The target was thioredoxin from Paenibacillus aquistagni, a member of a family of small redox proteins.

Target sequence: MNEVSGEQVKAALREGTVLPLMDALYVYSPFCGTCRLAERLLEVVNESLPDCRLMKLNIMRHPDLAAQLRIKSVPCVIKWHSSHPEKQSKYIYAMHSVTHLYEELQGRFDQ

The binder was a nanobody (VHH) of 113 residues, numbered here sequentially along the chain rather than by an antibody scheme.

Starting design: DVQLQASGGGSVQAGGSLRLSCVASQNVSEFEILGWYRQVPGSQRERVALIIGKRTNYAGSVEGRFTISRDNAKNSIYLQMNNLKPEDSAVYYCRAWKDEFYWGQGTQVTVSS

This is the structural model for those sequences.
Amino acid sequence: MNEVSGEQVKAALREGTVLPLMDALYVYSPFCGTCRLAERLLEVVNESLPDCRLMKLNIMRHPDLAAQLRIKSVPCVIKWHSSHPEKQSKYIYAMHSVTHLYEELQGRFDQ
Amino acid sequence: DVQLQASGGGSVQAGGSLRLSCVASQNVSEFEILGWYRQVPGSQRERVALIIGKRTNYAGSVEGRFTISRDNAKNSIYLQMNNLKPEDSAVYYCRAWKDEFYWGQGTQVTVSS
Repeated sequence: MNEVSGEQVKAALREGTVLPLMDALYVYSPFCGTCRLAERLLEVVNESLPDCRLMKLNIMRHPDLAAQLRIKSVPCVIKWHSSHPEKQSKYIYAMHSVTHLYEELQGRFDQ
Repeated sequence: DVQLQASGGGSVQAGGSLRLSCVASQNVSEFEILGWYRQVPGSQRERVALIIGKRTNYAGSVEGRFTISRDNAKNSIYLQMNNLKPEDSAVYYCRAWKDEFYWGQGTQVTVSS
């Protein structure tokens, strides 16, 4: 997964350009014990989903951004709706398995 | 720990078919991901086809021509390769994931024009 800067994310949110930058965002903290496992599972999923641009963001460098993204906790994956990214997004907090995360990140329109 | 043995490679004329098999030392139902990769000399291994849960995905270059399947009773996964092209010539590897990745040994596929 490629890392995105908080400034890139802030600019994309302000300008409504999230989709040119990414399809989904993994938000983590280096001090989050469960984030290590979540990242491992998401790396496996990312290899299996070449049509989903999954980026990662270290939230510790951008505490104000957590409020802007409406994140309740880490680890978290945000997936933006392709038609209405500013109004429709999906928040994934459950990092149960590769299969679960693949289903959550796989477009519901492509089976 | 986990052993994967791929077989079924060979030489075939363009337009022909081959069926690759991969036998696992453990029950294939225990893996979250089962798949086939291929490699030509000087390149990285590339994804060909995957089974993830109830879903399959294919590389664009093989979609419609290749079919991945599994047989839990035989602890095997298969790759049916139809309408083969010279650019499909490669060493084919099976791979499985359960908490870590396991690779099989390769089987050579050679497609002549």

The site on the target was mostly helical. One stretch supplied Arg40, Leu41, Val44, Glu47 and Ser48, followed by Pro50 in a loop, and another ran from Ser97 through Val98, Thr99, Tyr102 and Glu103 to Gln106. The nanobody met this surface with all three CDRs and part of its framework. Every structure and outcome here was computed, and none was checked by experiment.

## Variant 1: I52E

On a quick pass, I52E seemed to hurt predicted binding badly. Ile52, in the binder's CDR2, had rested against the target's Tyr102, and with glutamate there the complex could not be modelled with confidence. Burying a carboxylate where a hydrocarbon had met an aromatic ring was probably costly. Ile52 was kept.

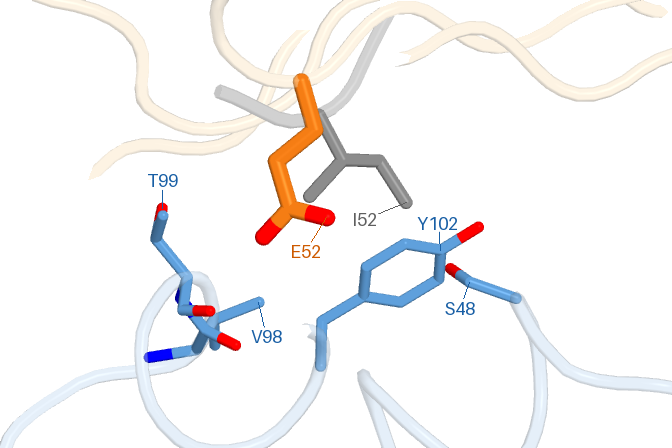
I52E laid onto the earlier design's pose, with the old side chain in gray, the new one in orange, and target residues Ser48, Val98, Thr99 and Tyr102 in blue. Each close-up shows one of several predicted models, with close polar atoms joined by dashes; the text counts only contacts that most of the models share.

## Variant 2: F101L

For the F101L variant, predicted affinity fell steeply relative to the best design so far. Phe101, in CDR3, had lain against the target's Val44, whereas the leucine variant had no reliable placement. Leucine is hydrophobic too, so that property alone did not appear to be enough here. The substitution was dropped.

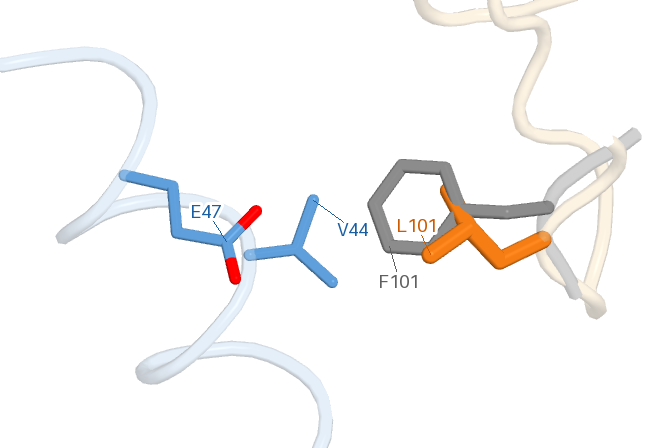
F101L beside target residues Val44 and Glu47.

## Variant 3: R95N

In summary, R95N was a neutral change in predicted binding. Arg95, in CDR3, had formed a salt bridge with the target's Glu47, while the shorter, uncharged asparagine made no lasting contact with the target. The bridge thus seemed dispensable, perhaps because pairing with Glu47 only just repaid the cost of stripping water from the charges. With nothing gained, Arg95 stayed.

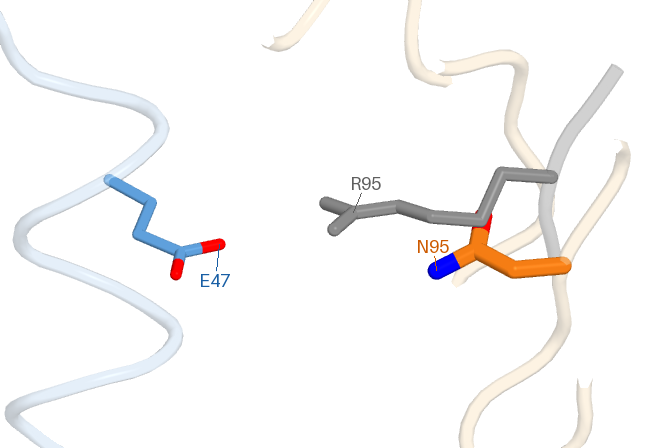
R95N beside the target's Glu47.

## Variant 4: N57Y

The N57Y variant, set against the best design so far, was predicted to be a far weaker binder. Asn57, in CDR2, had hydrogen-bonded to the backbone of the target's Ser48 and to Tyr102, linking both stretches of the site. Tyrosine left the binding arrangement uncertain, probably because its bulky ring could not reproduce the short reach of the amide. Asn57 was retained.

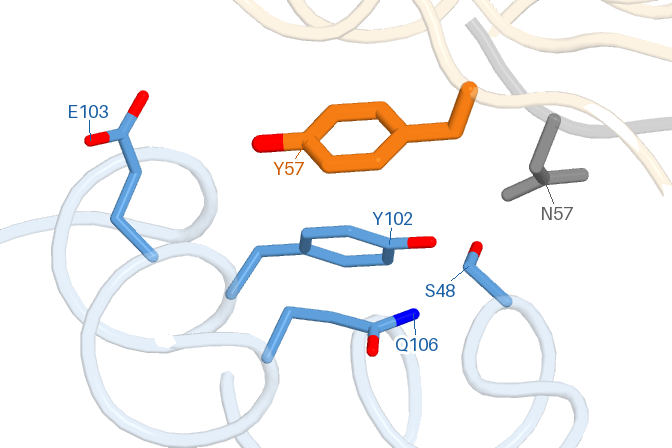
N57Y with target residues Ser48, Tyr102, Glu103 and Gln106.

## Variant 5: D99W

Next came D99W, which left predicted binding about the same. Asp99, in CDR3, had hydrogen-bonded through its backbone to the target's Arg40. Tryptophan preserved that bond, which needs no particular side chain, and also leaned on the target's Leu37 and Leu41. The contacts did not explain why the extra hydrophobic packing brought no benefit, and it was not carried forward.

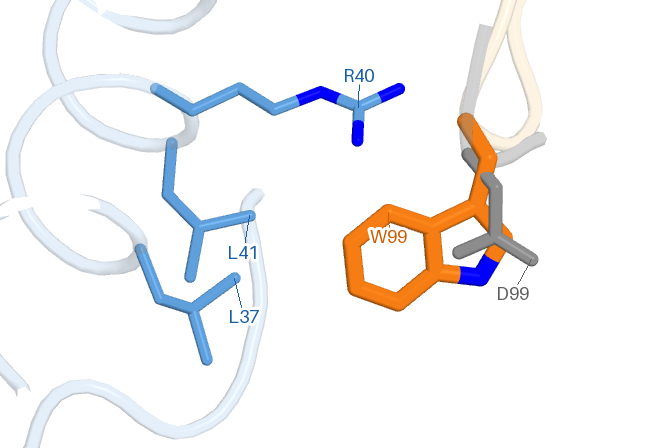
D99W with target residues Leu37, Arg40 and Leu41.

## Variant 6: R95Y

Owing to R95Y, the modelled complex weakened greatly. Replacing the arginine that had paired with the target's Glu47 left no trustworthy pose. Since asparagine had given up the same salt bridge without penalty, the likelier problem was fitting a rigid aromatic ring into this part of CDR3. Arg95 remained.

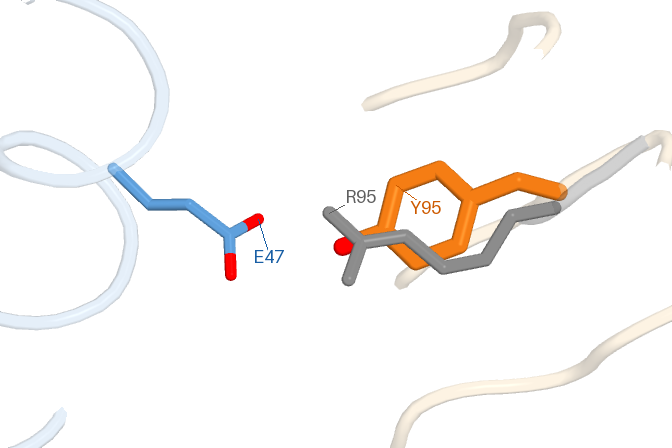
R95Y laid onto the earlier design's pose, near the target's Glu47.

## Variant 7: I52L

At first look, I52L was very harmful to predicted binding. Isoleucine had packed against the target's Tyr102, but its isomer gave no dependable complex. Leucine branches one carbon farther from the backbone, so the result suggested that shape mattered here even when size and hydrophobicity were matched. The variant was set aside.

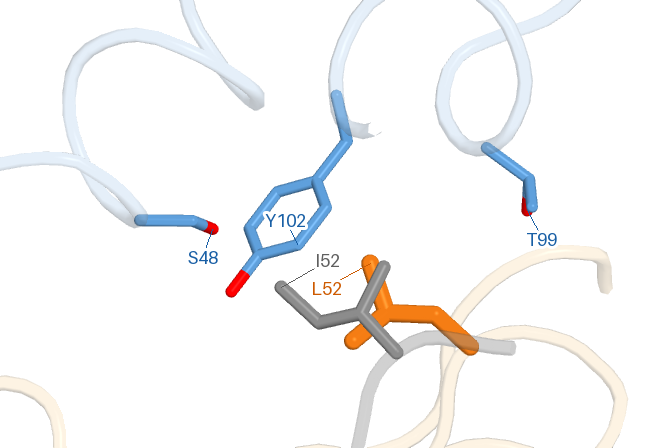
I52L with target residues Ser48, Thr99 and Tyr102.

## Variant 8: R55H

For the R55H variant, predicted affinity rose. Arg55, in CDR2, had lain across the target's Tyr102, Glu103 and Gln106 and formed a salt bridge with Glu103. Histidine gave up the bridge, still packed against Tyr102 and Glu103, and hydrogen-bonded to Gln106. A compact polar ring may have suited this patch better than a long, flexible cation. This became the best design so far.

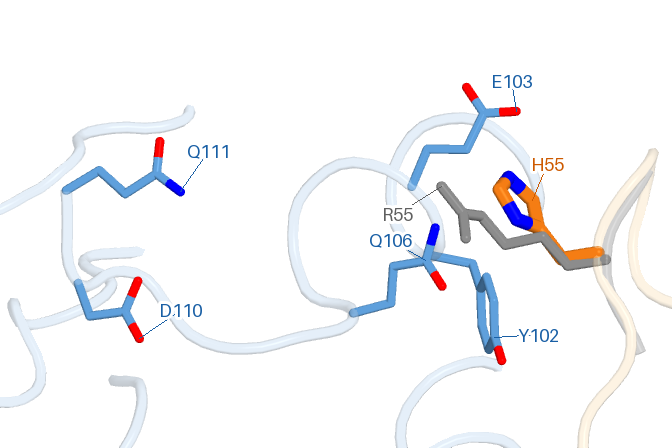
R55H with target residues including Tyr102, Glu103 and Gln106.

## Variant 9: K54R

K54R amounted to a neutral change in the prediction. Neither lysine nor arginine at this CDR2 position held a persistent contact with the target, so exchanging one positive side chain for another had little to act on. The design kept Lys54, along with His55.

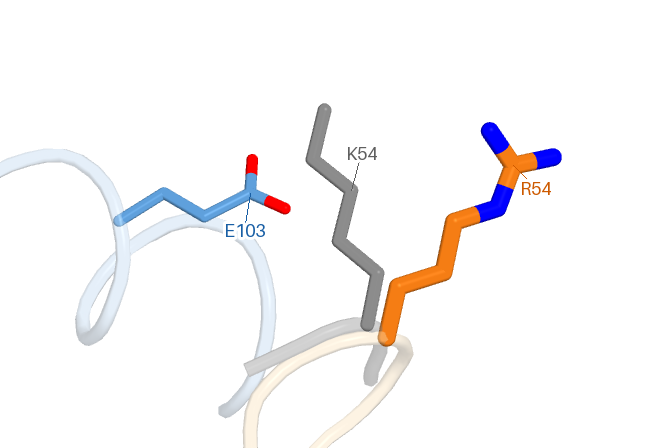
K54R near the target's Glu103.

## Variant 10: E32Y

Set against the best design so far, the E32Y variant was expected to bind much more weakly. Glu32, in CDR1, had hydrogen-bonded to the backbone of the target's Val98 and Thr99 and to the Thr99 side chain, while also touching Val98. With tyrosine, no convincing pose emerged. A carboxylate is well suited to accepting bonds from exposed backbone amides near the start of a helix, a role that a phenol probably could not fill. Glu32 was kept.

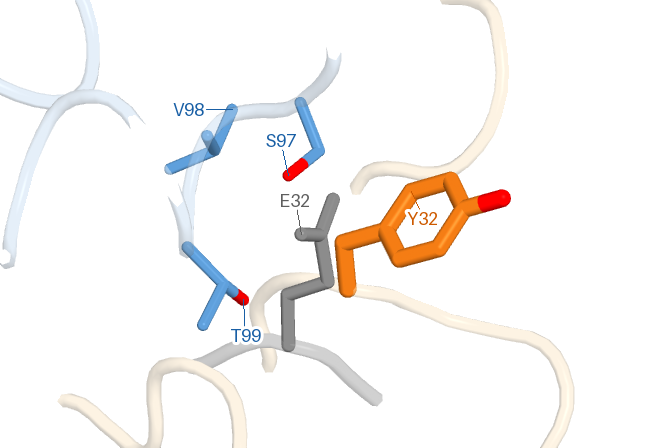
E32Y with target residues Ser97, Val98 and Thr99.

## Variant 11: F101V

Then came F101V, which hurt predicted binding. Unlike phenylalanine, valine made no steady contact with the target's Val44, probably for lack of reach. The hydrogen bond from the binder's framework residue Tyr37 to the target's Glu47 also disappeared. Phe101 stayed.

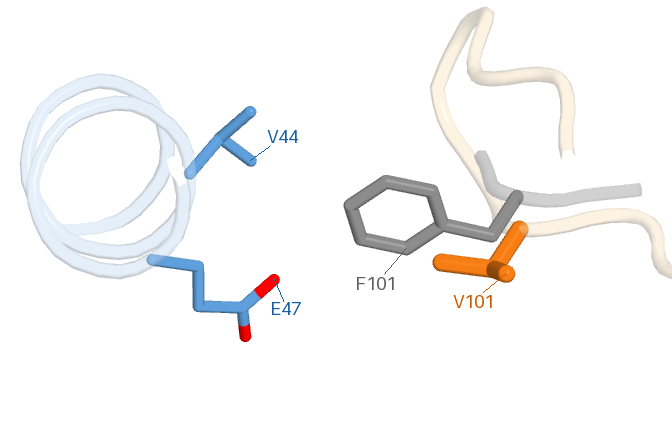
F101V beside target residues Val44 and Glu47.

## Variant 12: F101N

With F101N, the modelled complex stayed about as strong as before. Asparagine lost the packing on the target's Val44, and the binder also lost hydrogen bonds from Tyr37 to Glu47, His55 to Gln106 and the Asp99 backbone to Arg40. Meanwhile, its Lys54 gained a salt bridge with the target's Glu103. That may have compensated, though the contacts did not clearly explain why asparagine fared better than valine or leucine. It was not adopted.

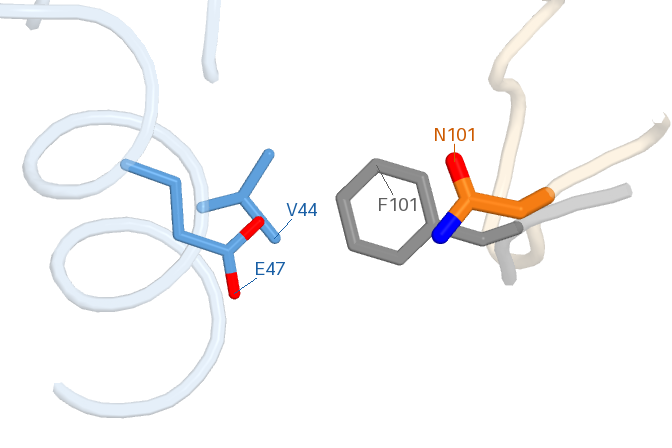
F101N beside target residues Val44 and Glu47.

## Variant 13: I52L with His55

A quick pass on I52L, this time in the design carrying His55, showed a large loss in predicted binding. Where isoleucine had met the target's Tyr102, leucine again yielded no credible pose. The mismatch therefore seemed independent of whether nearby position 55 held arginine or histidine. Ile52 was retained.

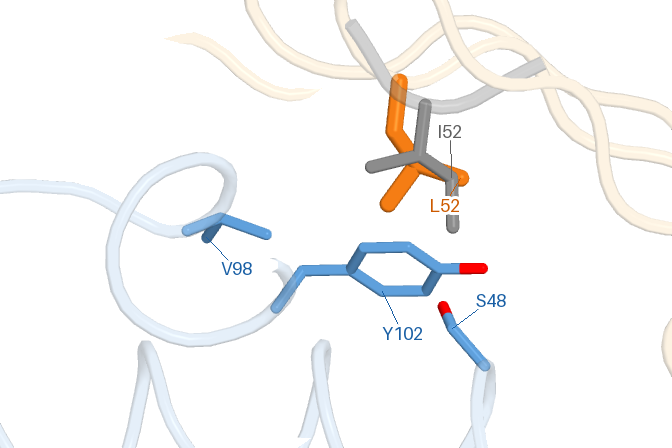
I52L with target residues Ser48, Val98 and Tyr102.

## Variant 14: F101Y

For the F101Y variant, computed affinity rose relative to the best design so far. Tyrosine packed on the target's Val44 as phenylalanine had, although the binder's His55 lost its hydrogen bond to the target's Gln106. The hydroxyl may have suited a partly exposed position, but no new contact accounted for the gain. Tyr101 was carried forward with His55.

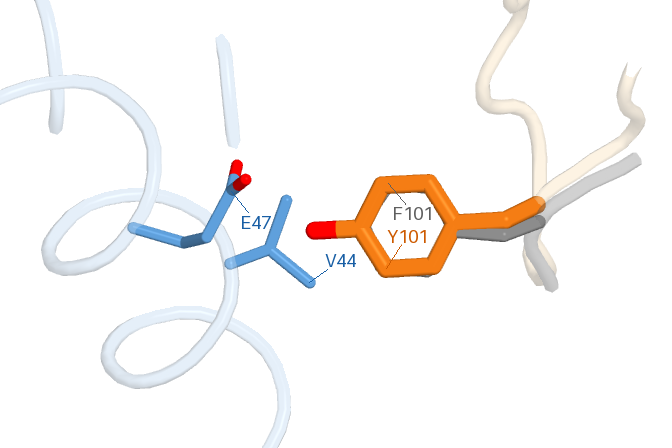
F101Y beside target residues Val44 and Glu47.

## Variant 15: Y101K

In summary, Y101K was a setback for predicted binding. Lysine traded the ring's packing on the target's Val44 for a salt bridge with Glu47, and the binder's Tyr37 lost its hydrogen bond to that same glutamate. The new charge pair apparently did not make up for what it displaced. Tyr101 remained.

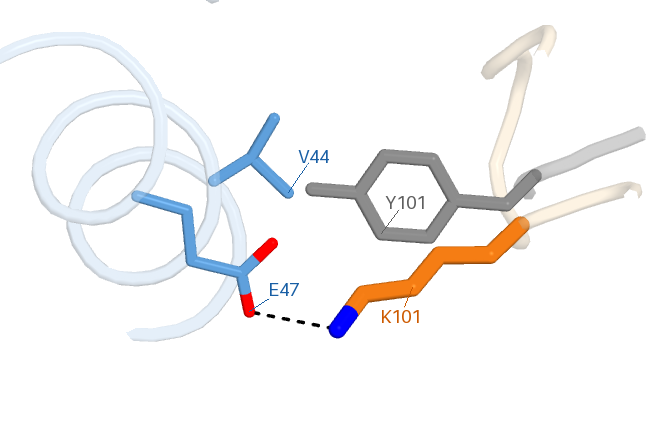
Y101K beside target residues Val44 and Glu47.

## Variant 16: I52V

The I52V variant, set against the best design so far, was predicted to be a stronger binder. Valine kept the contact that isoleucine had made with the target's Tyr102. Both branch at the beta carbon, unlike leucine and glutamate, and valine is smaller by one carbon. That pattern suggested a tight space favoring a compact, beta-branched side chain. Val52 was carried forward.

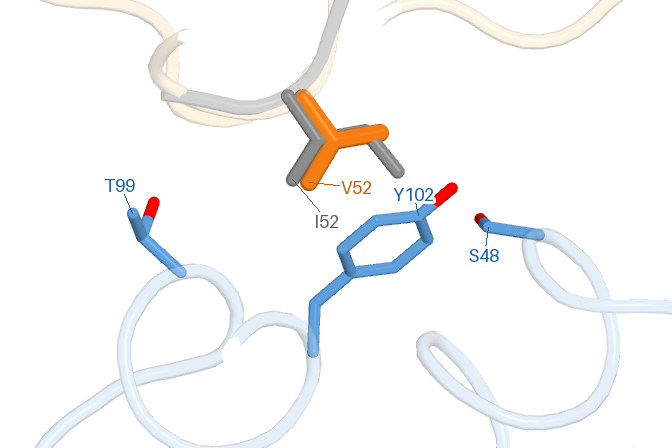
I52V with target residues Ser48, Thr99 and Tyr102.

## Variant 17: Y101I

Turning to Y101I, predicted binding suffered. Isoleucine did not maintain tyrosine's contact with the target's Val44. The binder also lost the Tyr37 hydrogen bond to Glu47 and the packing of His55 on Gln106. As with valine and leucine, an aliphatic side chain seemed a poor stand-in for the ring. Tyr101 was kept.

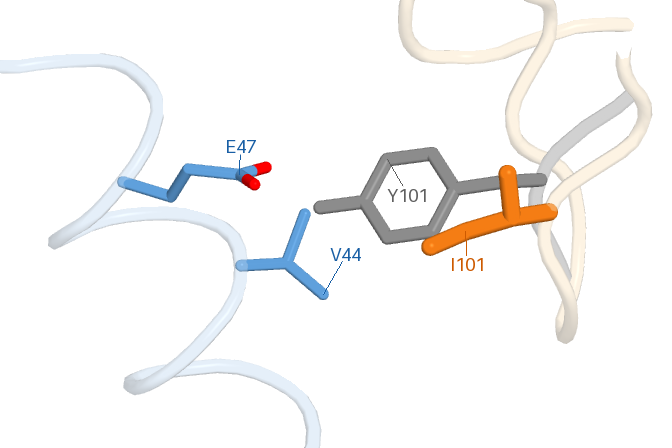
Y101I beside target residues Val44 and Glu47.

## The final design

The best design overall was I52V/R55H/F101Y. It was predicted to bind far better than the starting design, although confidence in its modelled interface was only moderate.

Final sequence: DVQLQASGGGSVQAGGSLRLSCVASQNVSEFEILGWYRQVPGSQRERVALIVGKHTNYAGSVEGRFTISRDNAKNSIYLQMNNLKPEDSAVYYCRAWKDEYYWGQGTQVTVSS

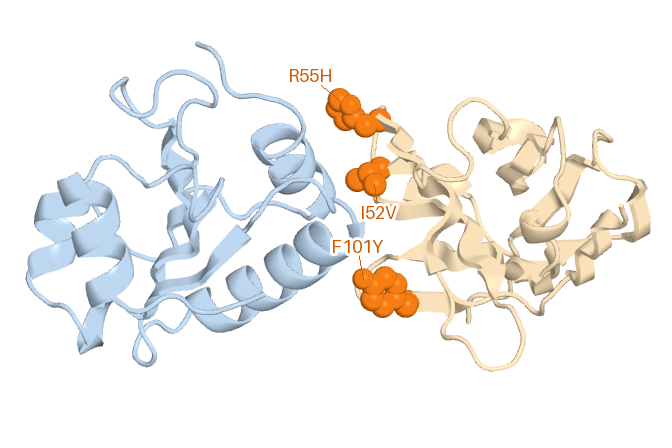
The whole final complex, with the target in pale blue, the binder in pale orange, and the side chains that differ from the start as orange spheres.

## What this target wanted

Around the target's Tyr102, the predictions favored compact binder side chains: beta-branched valine at 52, asparagine at 57 linking Tyr102 to the Ser48 backbone, and histidine at 55, which in the final model lay against Tyr102, Glu103 and Gln106 and hydrogen-bonded to Glu103. They also favored keeping Glu32 against the backbone of the target's Val98 and Thr99.

Over the target's Val44, an aromatic ring at binder position 101 was preferred, tyrosine most of all, although asparagine matched phenylalanine. Other binder contacts went untested: Ile33 on Val98, Trp97 on Val44 and Val98, Leu50 on Ser48, Arg47 on Pro50, and Tyr37 with Glu47.

Salt bridges appeared less important than fit, since the binder could give up the one at 55 or 95 without a predicted penalty. Arginine at 54 and tryptophan at 99 added nothing. The predictions argued against tyrosine at 32, 57 or 95, leucine or glutamate at 52, and aliphatic side chains or lysine at 101.